# Substitutions in a nanobody designed against NrdR

The target was the transcriptional repressor NrdR.

Target sequence: MNSVKSGCCKIENTKVIDSRQGSDLRSIRRRRECLTCKKRFTTYERVEEYELVVLKKNGTIQEFDKSKIMEGMISACQKRNVSLEQIEEVVFLLEKELIDSGRREVPSSEIGDLVIKNLYEIDKVAYIRFASVYRSFDNLEEFSEELKFLIKKS

Starting nanobody sequence: EVQLVESGGGLVQPGGSLRLSCAASGFDFEMSVMSWVRQAPGKGLEWIGRIVTPRLVNYNPSLKSLVTISRDNSKNTLYLQMNSLRAEDTATYYCAKVKFFFFLDSDDIEYDYWGQGTTVTVSS

The two are predicted to dock like this:
Amino acid sequence: MNSVKSGCCKIENTKVIDSRQGSDLRSIRRRRECLTCKKRFTTYERVEEYELVVLKKNGTIQEFDKSKIMEGMISACQKRNVSLEQIEEVVFLLEKELIDSGRREVPSSEIGDLVIKNLYEIDKVAYIRFASVYRSFDNLEEFSEELKFLIKKS
Amino acid sequence: EVQLVESGGGLVQPGGSLRLSCAASGFDFEMSVMSWVRQAPGKGLEWIGRIVTPRLVNYNPSLKSLVTISRDNSKNTLYLQMNSLRAEDTATYYCAKVKFFFFLDSDDIEYDYWGQGTTVTVSS
Repeated sequence: MNSVKSGCCKIENTKVIDSRQGSDLRSIRRRRECLTCKKRFTTYERVEEYELVVLKKNGTIQEFDKSKIMEGMISACQKRNVSLEQIEEVVFLLEKELIDSGRREVPSSEIGDLVIKNLYEIDKVAYIRFASVYRSFDNLEEFSEELKFLIKKS
Repeated sequence: EVQLVESGGGLVQPGGSLRLSCAASGFDFEMSVMSWVRQAPGKGLEWIGRIVTPRLVNYNPSLKSLVTISRDNSKNTLYLQMNSLRAEDTATYYCAKVKFFFFLDSDDIEYDYWGQGTTVTVSS
């Protein structure tokens, strides 16, 4: 019984309570319930068809790792009214967009721009948090102008 | 004030199992990425894995079959389950909070807070 908690909320330790075709018609959205803690969450399932790589700014290549995107968005959304489920859905759709483009190699800058675009729509404060780190604003004036732009839109 | 307090270490026999806990406070635990890292006596730090969400965990490939990382966000607690322990698993085990970071161009994980560590000794 003690080992059951180590598998809490893992896919193999859940039951499916609802399944729907995803909005993209190429995935399955499932509501799952953890057999241990009874928490409910959503997963998306699709067939992995090819390897996508990221061209980094230093010229090296790395396999695409959606967990890096998830980590960045989670960090940007700290203390915001944004759920983990919202972030997971955005990351899924972003990954699908990249894969559906048919490209094998994508610049890291392009992925960052896609994340920024999605954050702008989700939460303006999270957007500026991410943008401040990702774009490496050259000076305080650039950062200040971005803040003024966002404040004026309120 | 951010605090990370590991517990559950101790002496265990080879082949045994142990579960470590890390109690977290002073930050938004649910919206934070957490790692387990260990340091064997006289060795450098070895990354065990990091947990991004309860459903997304990245492991050191060499340890993946031996460990399971989980979290209970309602209790602000991070867990490390270790099975089939060997003498080489003797180490101080640390939980660490991943620093706010989004650079697709970096392979290095930085941490802004570390626990004190809990010592696991695997010996007969």

Every structure and effect on binding described here came from computation, not experiment.

## Phe101→Asn

Replacing Phe101 with Asn in the nanobody's CDR3 loop was expected to help. The phenylalanine had only grazed target Gly72 and Ser75, whereas the asparagine made a backbone hydrogen bond with Ser75. Binder Phe100 and Phe102 also gained packing along that stretch of the target, suggesting a better-seated loop. This candidate became the baseline.

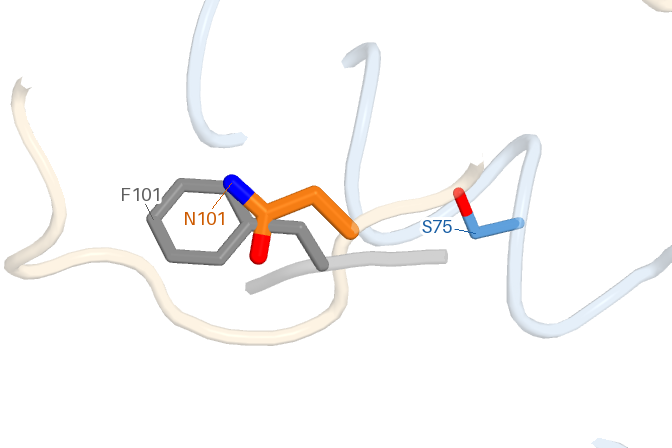
Phe101→Asn beside target Ser75, with the old side chain in gray, the new one in orange and the target in blue. Throughout, dashed lines are the polar contacts of just the one model drawn; the description keeps to bonds found in a majority of the models.

## Asp105→Gln

With Asp105→Gln in CDR3, the nanobody was predicted to bind more weakly. Glutamine kept the backbone hydrogen bond to target Lys56 but lost the aspartate's packing against target Lys57 and its hydrogen bond to Ser108. The longer, neutral side chain probably fitted these polar partners less well, and it was not kept.

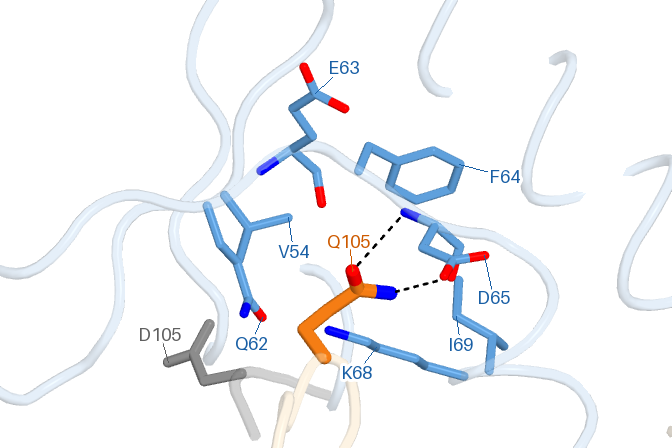
Asp105→Gln near target Val54, Gln62, Lys68 and Ile69, with the old binder laid onto the new pose.

## Val57→Thr and Phe100→Pro

Together, Val57→Thr in CDR2 and Phe100→Pro in CDR3 were predicted to be advantageous. Threonine brushed target Lys10, where valine had made no lasting contact. Proline only skimmed target Ser75 and Gln78, against which phenylalanine had packed. These contacts did not explain the gain, although proline may have stiffened the loop in a useful shape. Neither substitution was tested alone, and both entered the baseline.

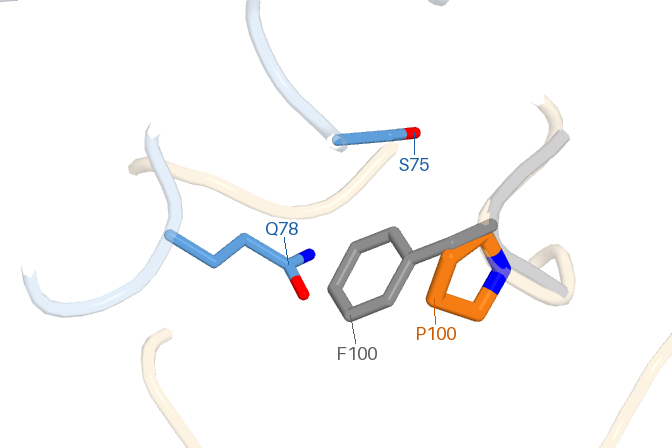
Phe100→Pro near target Ser75 and Gln78, with the old binder laid onto the new pose.

## Pro54→Asp and Leu56→Ser

The CDR2 pair Pro54→Asp and Leu56→Ser was predicted to be severely damaging. Proline had rested against target Cys9, and leucine against Ser67 and Met70 on a target helix. The candidate could not be placed reliably on NrdR, plausibly because two nonpolar contact residues had become polar. The baseline stood.

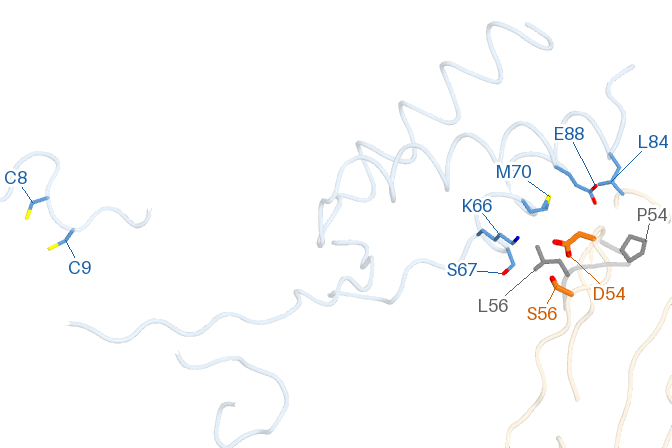
Pro54→Asp and Leu56→Ser with target residues including Cys9, Ser67 and Met70.

## Phe103→Trp and Asp105→Asn

Combining Phe103→Trp with Asp105→Asn in CDR3 was expected to hurt. Tryptophan lay against target Val133, as phenylalanine had. Asparagine held on to target Lys56 but lost the hydrogen bonds to Ser108 and the Lys57 backbone. Since asparagine resembles aspartate in size, the missing charge may have mattered, though the larger ring at position 103 could also have contributed. Neither was retained.

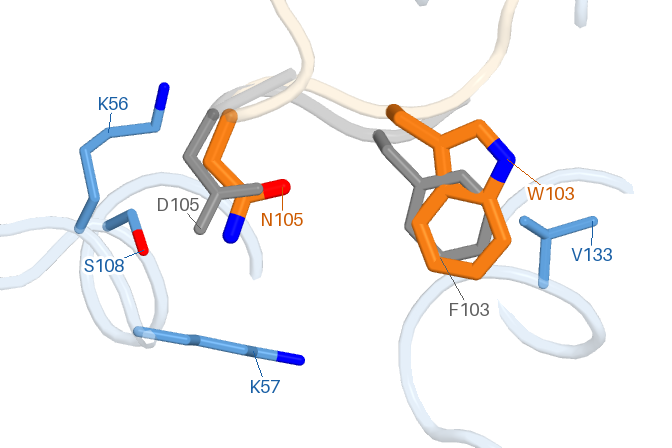
Phe103→Trp and Asp105→Asn with target Lys56, Lys57, Ser108 and Val133.

## Pro100→Ile

The candidate carrying Pro100→Ile in CDR3 was predicted to bind far more weakly. Isoleucine packed against target Ser75, where proline had only lightly touched Ser75 and Gln78. Firmer contact thus brought no benefit, suggesting that proline's value lay in restricting the backbone. Proline stayed.

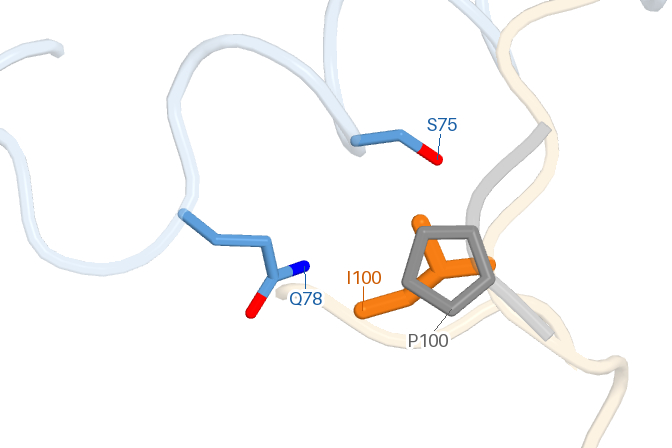
Pro100→Ile beside target Ser75 and Gln78.

## Pro54→Leu and Pro100→Leu

Pro54→Leu in CDR2 with Pro100→Leu in CDR3 was expected to hurt greatly. Binder Leu100 gained packing against target Glu71, Ile74 and Ser75, but position 54 lost its contact with target Cys9. The hydrogen bonds from binder Arg50 to target Ser67 and from binder Asn101 to target Ser75 also disappeared. The loops may have shifted without their prolines, and the baseline was unchanged.

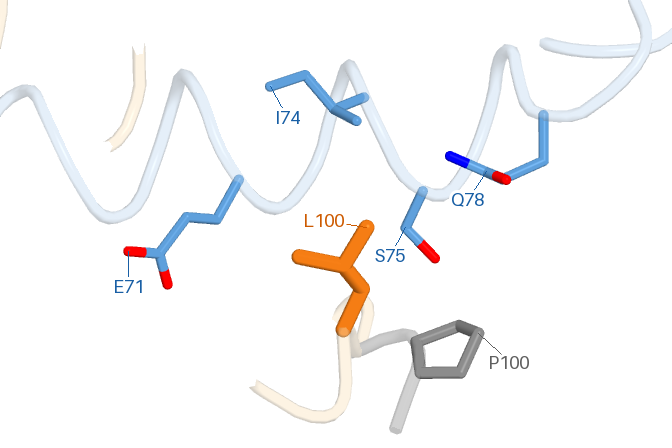
Pro100→Leu with target Glu71, Ile74, Ser75 and Gln78.

## Lys99→Tyr

In CDR3, Lys99→Tyr was predicted to be damaging. Both residues made only glancing contact with target Glu71, so direct contacts offered little explanation. Lysine's positive charge may have attracted that glutamate from a distance. The substitution was dropped.

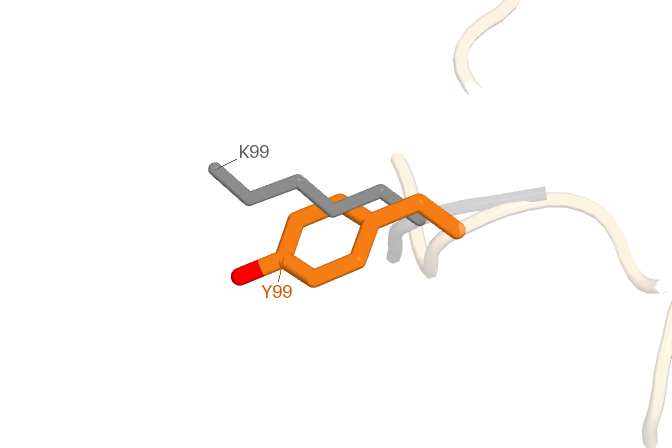
Lys99→Tyr, with no target residue close enough to be drawn.

## Val52→His

Much weaker binding was predicted for Val52→His in CDR2. Valine had sat against target Met70, and histidine reached Ser67 and Glu71 as well. However, binder Val33 lost its packing against target Glu71, and binder Arg50 its hydrogen bond to target Ser67. The larger ring probably crowded its neighbors at this helix, and the baseline kept valine.

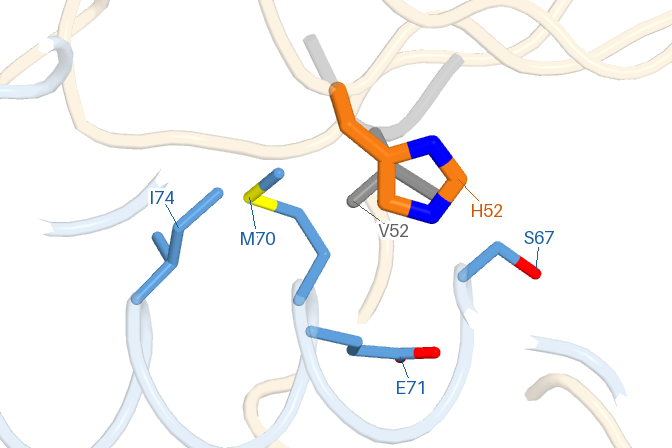
Val52→His with target Ser67, Met70, Glu71 and Ile74.

## Lys99→Asn

Lys99→Asn in CDR3 was expected to hurt badly. Asparagine lacked even lysine's faint contact with target Glu71, a difference too small to account for the outcome. As with tyrosine, the lost charge or an altered loop shape may have been responsible. Lysine remained in the baseline.

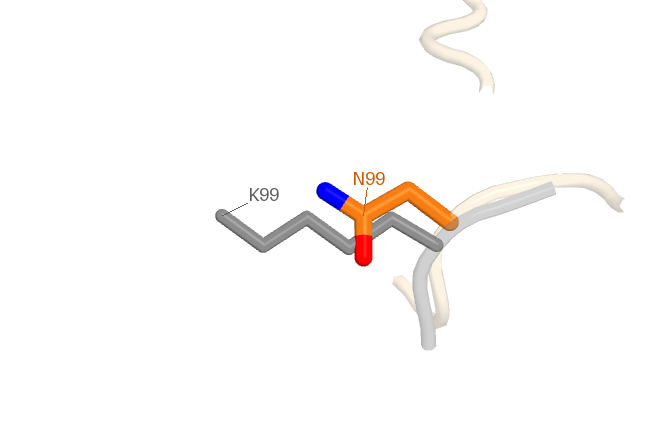
Lys99→Asn, with no target residue near enough to appear.

## Arg55→Ser and Asp105→Ser

A candidate with Arg55→Ser in CDR2 and Asp105→Ser in CDR3 was predicted to bind much more weakly. Arginine had formed a salt bridge with target Glu88 and packed against Ile11 and Phe41, whereas serine scarcely reached Glu88. Position 105 lost its hold on target Lys56, Lys57 and Ser108. Both serines were probably too short for these partners, though their effects could not be separated. Neither was carried forward.

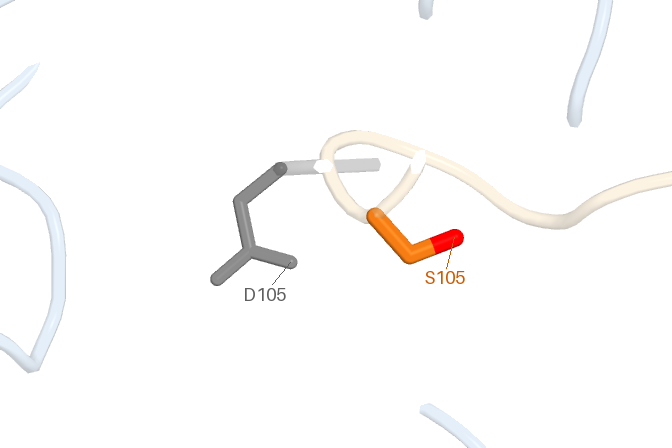
Asp105→Ser, with the old binder laid onto the new pose and no target residue close enough to be drawn.

## Asn58→Arg and Asp105→Phe

With Asn58→Arg in CDR2 and Asp105→Phe in CDR3, the nanobody was predicted to bind more tightly. Position 58 exchanged a hydrogen bond to target Ser67 for packing there and a salt bridge with target Asp65. Phenylalanine gave up the aspartate's hydrogen bonds to target Lys57 and Ser108 but kept the backbone bond to Lys56. It also nestled among target Val54, Gln62, Lys68, Ile69 and Ile111.

Covering this partly hydrophobic patch may have repaid the lost polar contacts, as the neutral polar replacements apparently had not. The gain could be assigned only to the pair, and both joined the baseline.

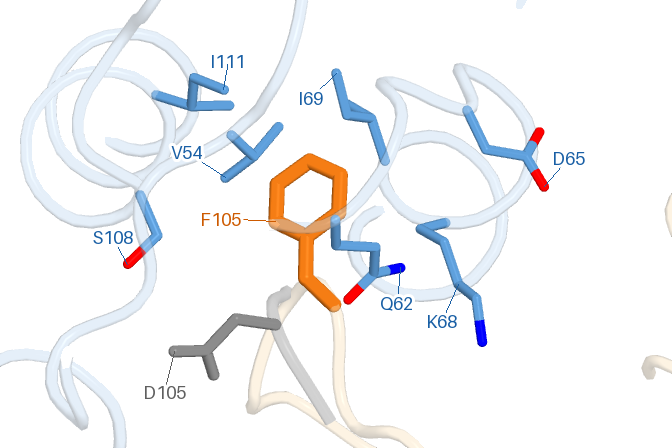
Asp105→Phe among target residues including Val54, Gln62, Lys68, Ile69 and Ile111.

## Val52→Arg and Asn101→Thr

Val52→Arg in CDR2 together with Asn101→Thr in CDR3 was predicted to be highly damaging. Valine had packed against target Met70 and Glu71, and asparagine had made its backbone hydrogen bond with target Ser75. No dependable binding arrangement emerged for the candidate. Crowding at position 52 would agree with the histidine result, but threonine may have contributed too. Both were discarded.

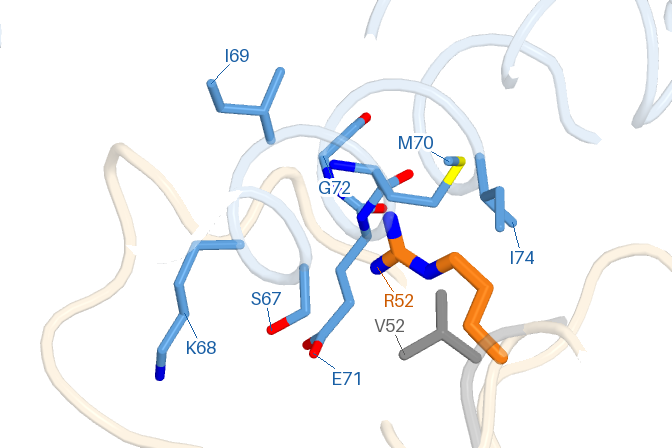
Val52→Arg near target Ser67, Met70, Glu71 and Ile74, with the candidate laid onto the earlier design's pose.

## Val33→Tyr and Phe102→Glu

Pairing Val33→Tyr in CDR1 with Phe102→Glu in CDR3 was expected to hurt severely. Valine had rested against target Glu71, while phenylalanine had spanned target Ser75, Ala76, Phe130 and Val133. The candidate's position on NrdR was too uncertain to assign new contacts. A charge on that largely nonpolar surface, extra bulk at position 33, or both could have been the cause. The baseline held.

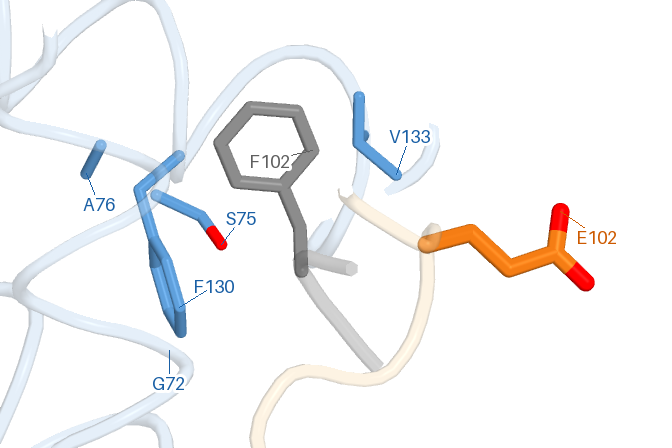
Phe102→Glu near target Ser75, Ala76, Phe130 and Val133, with the candidate laid onto the earlier design's pose.

## Leu104→Ile

Leu104→Ile in CDR3 was predicted to be tolerated, leaving binding about the same. Both isomers packed against target Phe130, while the second contact moved from target Ile111 to Lys68, apparently an even trade. The baseline retained leucine.

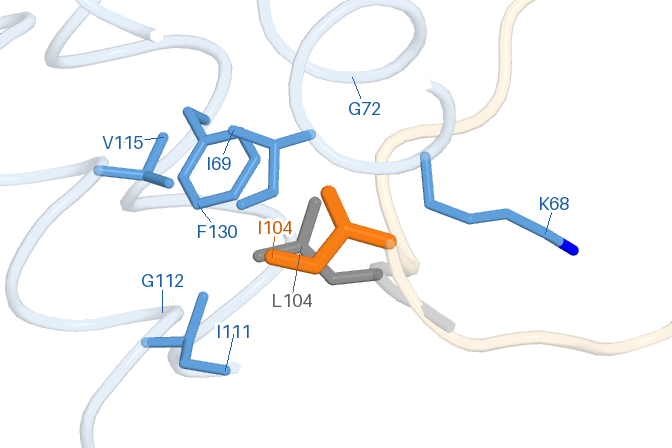
Leu104→Ile with target residues including Lys68, Ile111 and Phe130.

## Val57→Thr, Asn58→Arg, Phe100→Pro, Phe101→Asn and Asp105→Phe combined

The best design carried these five substitutions. It was predicted to bind far more tightly than the starting nanobody, through a confidently modelled interface.

Final nanobody sequence: EVQLVESGGGLVQPGGSLRLSCAASGFDFEMSVMSWVRQAPGKGLEWIGRIVTPRLTRYNPSLKSLVTISRDNSKNTLYLQMNSLRAEDTATYYCAKVKPNFFLFSDDIEYDYWGQGTTVTVSS

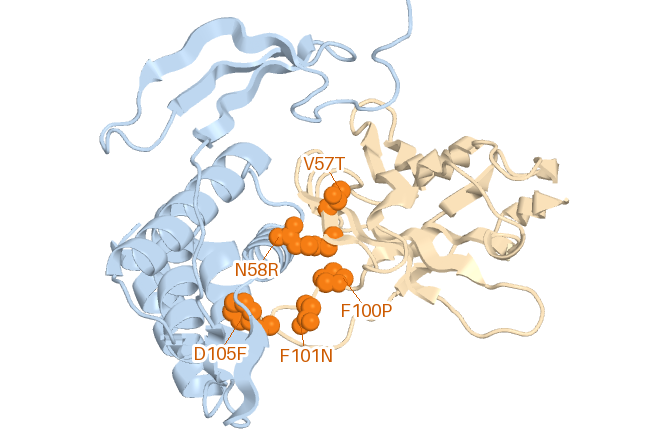
The whole final complex, with NrdR in pale blue, the nanobody in pale orange and the side chains that differ from the start as orange spheres.

Against the target helix bearing Ser67, Met70 and Glu71, the predictions favored compact nonpolar side chains, most clearly binder Val52, accompanied by Val33 and Leu56. Binder Met31 extended this packing to target Ile74, Cys77 and Leu84. Around it, binder Arg50, Arg55 and Arg58 paired with target Glu71, Glu88 and Asp65, respectively.

In CDR3, the predictions favored Lys99, Pro100 and Asn101, perhaps partly for loop shape, followed by a hydrophobic run. Binder Phe102, Phe103 and either Leu or Ile at 104 covered the area around target Phe130 and Val133, while binder Phe105 occupied the patch at target Val54, Ile69 and Ile111.

The predictions disfavored a bulky polar residue at binder position 52, Tyr or Asn at 99, a branched aliphatic residue at 100 and a neutral polar one at 105. On the evidence of paired substitutions only, they also disfavored replacing binder Pro54, shortening Arg55 and making Leu56 or Phe102 polar.